# Designing a minibinder for S-adenosylmethionine tRNA ribosyltransferase

The target was S-adenosylmethionine tRNA ribosyltransferase, represented by a sequence that may cover only one domain. Its binding site combined an arginine-rich helical surface with a glycine–glycine–proline loop and a neighbouring strand.

Target sequence: MTDADIEDRIFALLALRQASVTICPSEVARSLVGEDGAWRDHMLQVRQVAQALAQHQRLRVTRGGVPVDATAPGGPIRLGLPRAEEGGAPTSDPAAAP

Starting minibinder, 77 residues: SEIERMLRKYHRKYSKTVKSEEELKQFVKDFKDWFFELLHKKGFKIDKSVEKLVYRILREERARARRELEERLRRAQ

All structures and binding effects described here were computed, not measured.

At the start, the binder's second helix supplied most of the interface. Its Asp30, Asp33 and Glu37 formed salt bridges with target Arg78, Arg30 and Arg47, respectively, while binder Tyr14, Phe27, Phe31 and Trp34 lay against the target's Gly74–Gly75–Pro76 loop. Each candidate was made from the running best, initially this design, and compared with it. All mutations were in the binder.

## D30H/I46H

Predicted binding by the D30H/I46H candidate fell far behind that of the running best. Binder Asp30 had touched target Pro76 and paired with Arg78, while Ile46, in a binder loop, had rested against target Arg40. The candidate could not be placed reliably on the target. Losing the negative charge at position 30 was a plausible cause, but the two mutations were not separated.

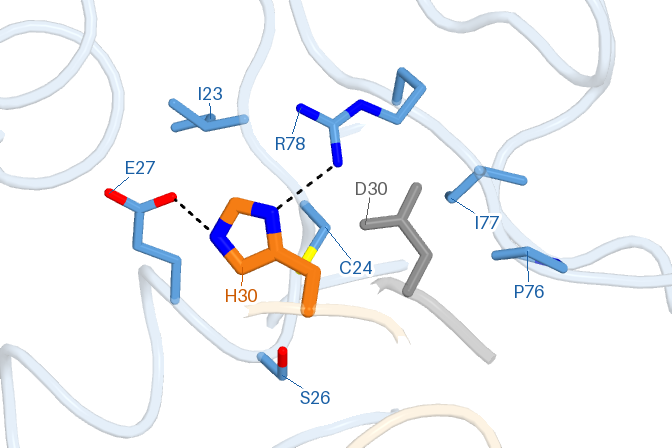
D30H near target Cys24, Pro76 and Arg78, with the old side chain in gray, the new one in orange and target residues in blue. Dashes in these pictures mark polar contacts in a single prediction; the description keeps to bonds found in a majority of the models.

## D30E/D33S

For modelled binding, D30E/D33S was highly detrimental. Binder Asp33 had hydrogen-bonded to target Ser26, touched Trp39 and paired with Arg30. No dependable complex emerged to show new contacts. Serine cannot form a salt bridge, and glutamate holds its charge farther out than aspartate, so both arginine pairings may have suffered.

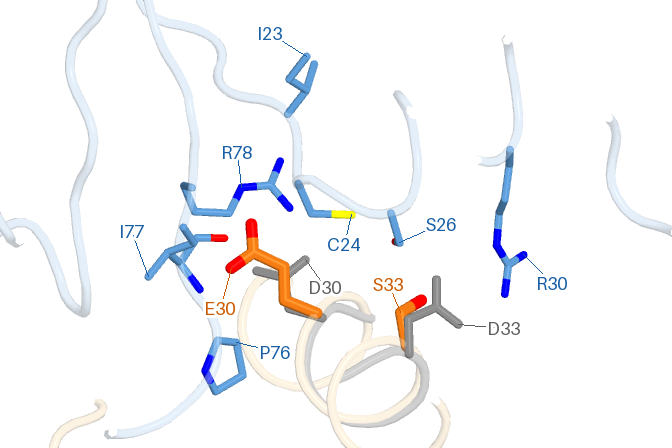
D30E/D33S laid onto the earlier design's pose, near target Ser26, Arg30, Pro76 and Arg78.

## F36Q

According to the model, F36Q probably enhanced recognition of the target. Phe36, on the binder's second helix, had simply lain against target Arg40. Glutamine kept that contact and added a hydrogen bond, as suits an amide beside a guanidinium group. Binder Glu51 also gained a salt bridge to Arg40, and binder His40 settled against target Asp41. A more polar setting apparently suited this arginine, and the candidate became the running best.

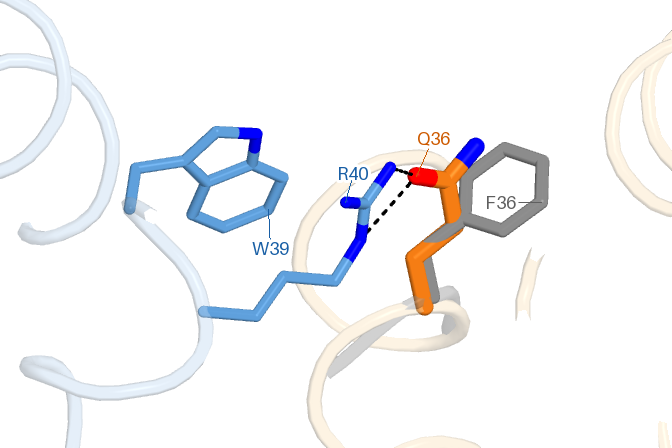
F36Q beside target Trp39 and Arg40.

## V18P/Q36L

With V18P/Q36L applied, predicted binding was reduced. Leucine lost the hydrogen bond to target Arg40 and only grazed it, while binder Asp33 lost its contact with target Trp39. Loop position 18 had no lasting target contact in either form. The result fitted a preference for a polar residue at 36, although proline could also have altered the loop.

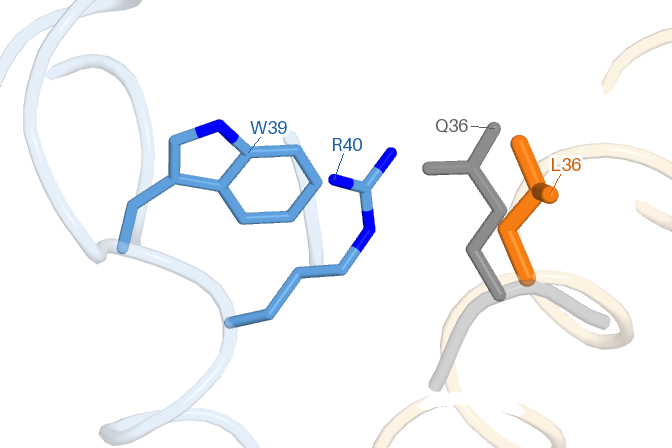
Q36L beside target Trp39 and Arg40.

## W34I

W34I was expected to weaken binding severely. On the binder's second helix, Trp34 had covered target Gly75 and Pro76, and its replacement left no trustworthy binding arrangement. Glycine's exposed backbone and proline's ring both pack well against a broad aromatic face, which the smaller, branched isoleucine presumably could not replace.

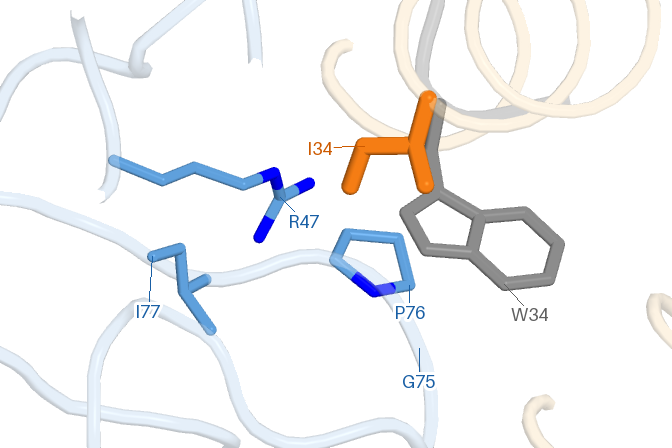
W34I superimposed on the earlier design's pose, near target Arg47, Gly75 and Pro76.

## E37V

E37V seemed to leave computed affinity lower. Binder Glu37 had touched target Met43 and formed a salt bridge with Arg47. Valine instead contacted target Trp39, Arg40 and Met43. That packing apparently did not make up for losing Arg47, and valine's poor fit in helices may have added to the cost.

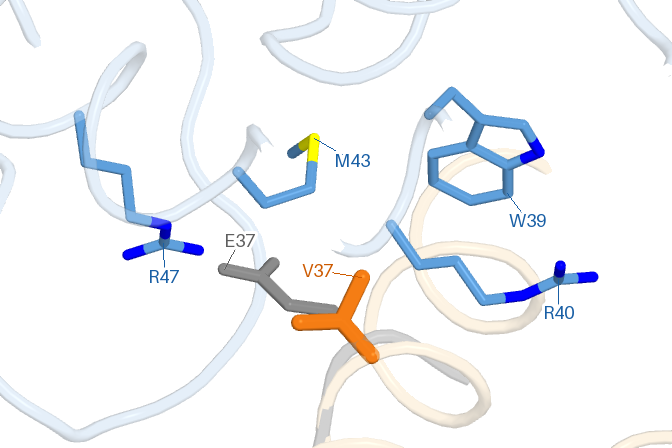
E37V among target Trp39, Arg40, Met43 and Arg47.

## Q26M/E37L

The Q26M/E37L candidate trailed the running best by a wide margin in predicted binding. Gln26, on the binder's second helix, had leaned against target Arg78, and Glu37 had paired with target Arg47. The new complex was too uncertain to interpret. Leucine could not have kept the salt bridge, but methionine's share of the loss was unknown.

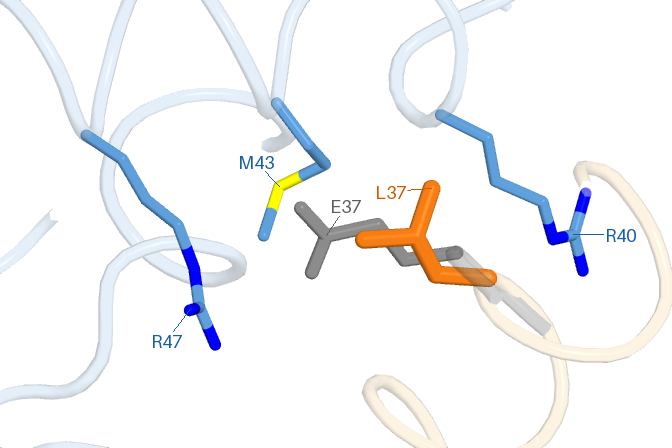
E37L near target Arg40, Met43 and Arg47.

## Y14Q

For predicted binding, Y14Q was roughly neutral. Tyr14, on the binder's first helix, had rested on target Gly74 and Gly75, whereas glutamine only brushed these residues and Pro76. The ring therefore seemed dispensable at this stage. The running best still carried F36Q alone.

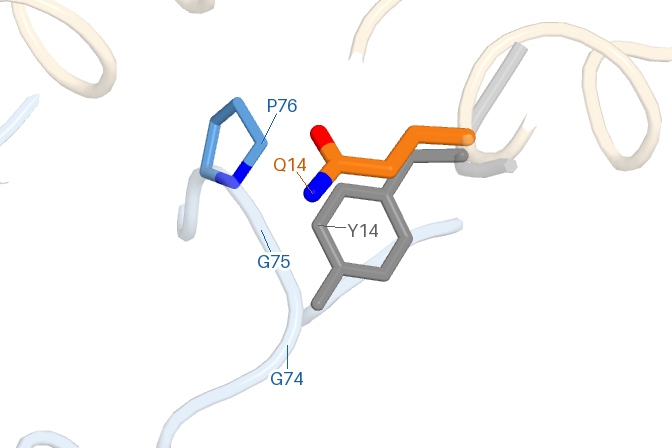
Y14Q beside target Gly74, Gly75 and Pro76.

## K25E/E37W

The model indicated that K25E/E37W probably improved recognition of the target. Tryptophan gave up the salt bridge but spread across target Met43, Leu44 and Arg47, a reasonable setting for a large ring that can cover both nonpolar side chains and arginine. Position 25, on the same binder helix, made no persistent target contact before or after, although a more negative binder might suit this positive site. Neither mutation could be credited alone, and both were carried forward.

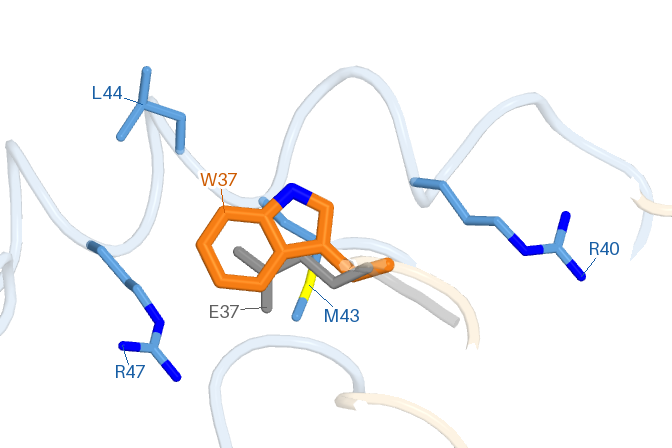
E37W among target Arg40, Met43, Leu44 and Arg47.

## I46V/E68K

With I46V/E68K in place, modelled binding was enhanced. Valine preserved the loop's contact with target Arg40, and position 68, on the third helix, had no stable target contact with either charge. Elsewhere, binder Tyr14 gained a hydrogen bond to the backbone of target Ala97. Contacts at the mutated positions did not explain the gain. Both mutations joined the running best.

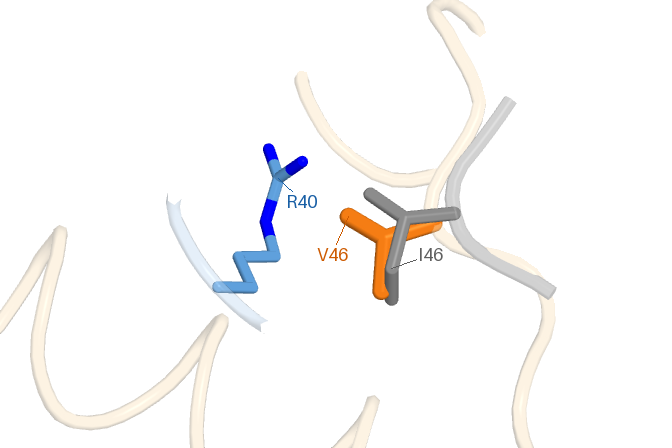
I46V beside target Arg40.

## D30P

D30P was predicted to weaken binding greatly. Proline touched target Cys24 and Arg78 but lost aspartate's salt bridge and its contact with Pro76. Binder Gln26 also came away from Arg78. Besides lacking a charge, proline cannot donate a backbone hydrogen bond, so it may have distorted the main binding helix.

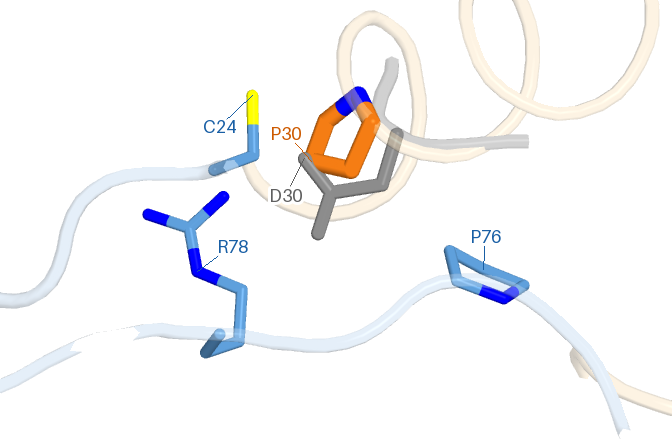
D30P near target Cys24, Pro76 and Arg78.

## F31V/E51Q

It appeared that F31V/E51Q left predicted affinity much lower. Binder Val31 packed against target Pro76, which Phe31 had by then only skimmed. On the third helix, Gln51 traded the salt bridge with target Arg40 for a glancing contact, and binder Tyr14 lost its bond to target Ala97. The missing charge pair was one likely contributor, though removing phenylalanine could also have loosened the binder's own packing.

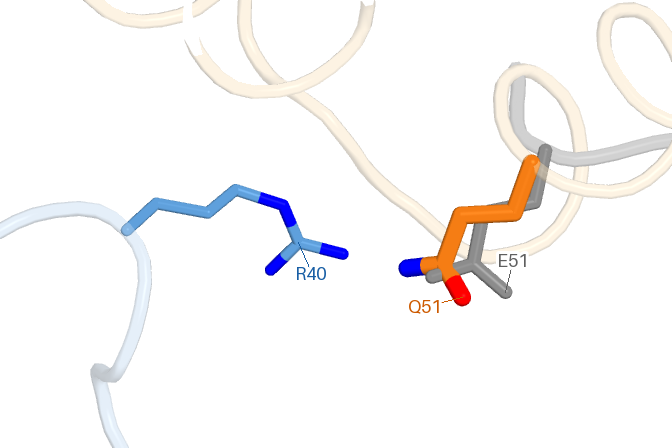
E51Q beside target Arg40.

## W37E

Computed binding by the W37E candidate resembled that of the running best. This reversion gave up target Leu44, kept Met43 and restored the salt bridge with Arg47, while binder Phe31 regained its packing against target Pro76. Charge pairing and broad aromatic packing thus seemed comparable here, a reason not to attribute the earlier K25E/E37W gain to tryptophan alone. The running best retained Trp37.

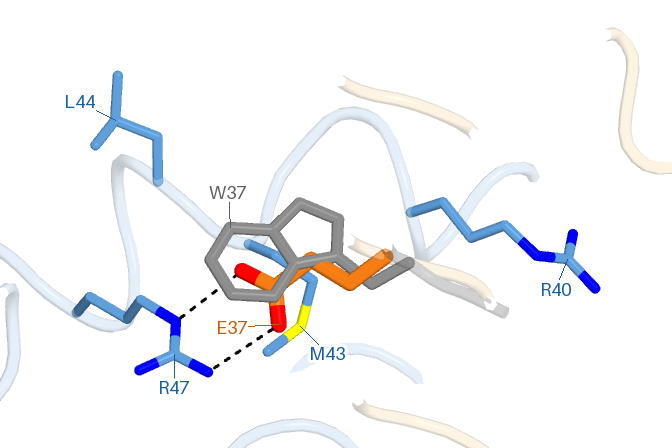
W37E among target Arg40, Met43, Leu44 and Arg47.

## Y14T/K16G

Y14T/K16G was detrimental to predicted binding. Threonine still touched target Gly75 but lost tyrosine's contact with Gly74 and its hydrogen bond to Ala97. Binder position 16 had no sustained target contact either way. Because Y14Q had been tolerated before the Ala97 bond appeared, the cost may have come from losing that newer bond, from glycine destabilizing the first helix, or from both.

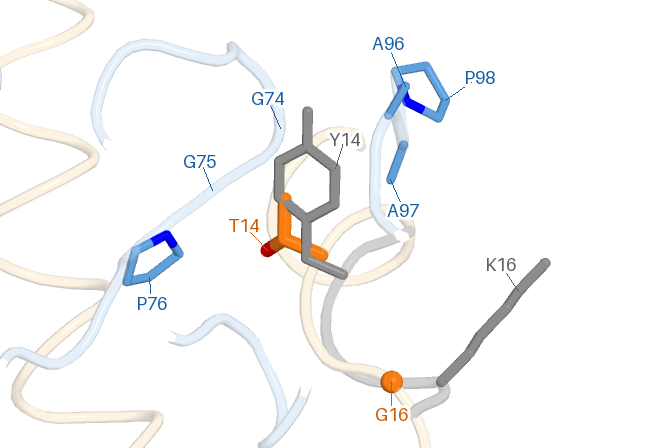
Y14T/K16G near target Gly74, Gly75, Pro76 and Ala97.

## Q26I/D30L

In the model, Q26I/D30L probably impaired recognition severely. Binder Gln26 and Asp30 had both contacted target Arg78, and with both replaced no credible placement was found. Two hydrocarbon side chains would offer that arginine neither a countercharge nor a hydrogen bond, which could account for the result.

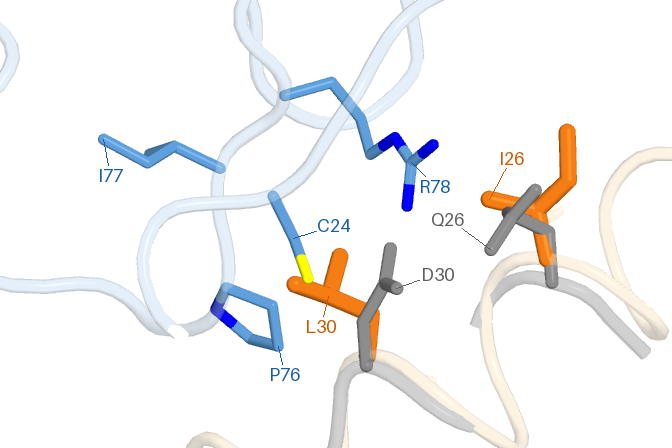
Q26I/D30L overlaid on the earlier design's pose, near target Cys24, Pro76 and Arg78.

## Q26D/D30L

With Q26D/D30L applied, binding was expected to fall sharply. Binder Asp26 formed its own salt bridge with target Arg78, and Leu30 lay against target Cys24, Pro76 and Arg78. Meanwhile, binder Tyr10 lost its packing against target Ala97, and Tyr14 its hydrogen bond there. Moving the acid one helical turn did not rescue the design, suggesting that the location of the charge mattered.

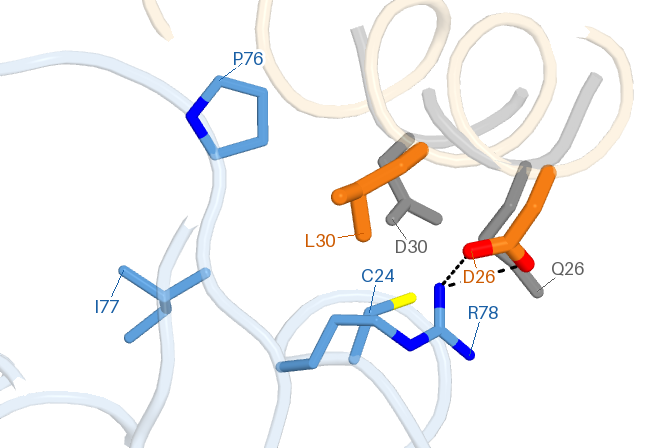
Q26D/D30L near target Cys24, Pro76 and Arg78.

## The final design: K25E/F36Q/E37W/I46V/E68K

The overall best was the candidate that added I46V/E68K to F36Q and K25E/E37W. Its predicted binding was far better than that of the start, and its interface was modelled with confidence.

Final sequence: SEIERMLRKYHRKYSKTVKSEEELEQFVKDFKDWFQWLLHKKGFKVDKSVEKLVYRILREERARARRKLEERLRRAQ

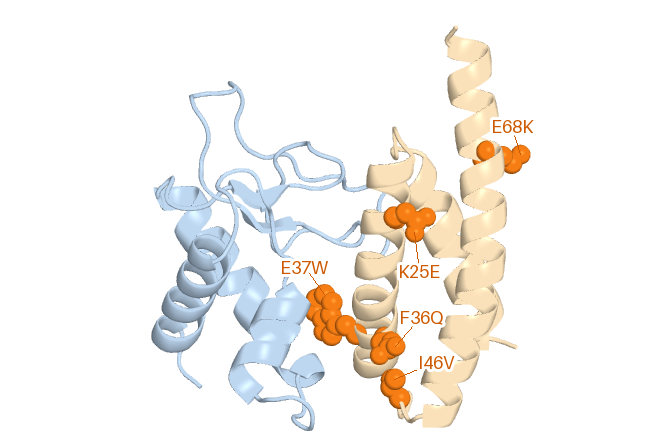
The whole final complex, with the target in pale blue, the binder in pale orange and the side chains of K25E/F36Q/E37W/I46V/E68K as orange spheres.

## What this target wanted from a binder

The predictions favored a helix that placed acids beside the target's arginines and an aromatic face over its glycine–proline loop. Binder Asp30 paired with target Arg78, and every candidate replacing it fared far worse, although only proline was tried alone. Binder Trp34 covered target Gly75 and Pro76 and did not tolerate isoleucine. Binder Asp33 engaged target Ser26 and Arg30, but its contribution was never isolated.

Around target Arg40, the favored arrangement was a hydrogen-bonding Gln36 and an acidic Glu51, with packing from binder His40 and Val46. Position 37 accepted glutamate or tryptophan, both of which reached target Met43 and Arg47. Binder Tyr10, Lys13, Tyr14 and Leu38 added contacts with the target's C-terminal tail, whose value was less certain.

The predictions argued against removing or relocating the acid at 30, shrinking the aromatic residue at 34, and placing valine at 37. Leucine at 36 or 37, glutamine at 51 and glycine at 16 also deserved caution, although each was tried only alongside another mutation.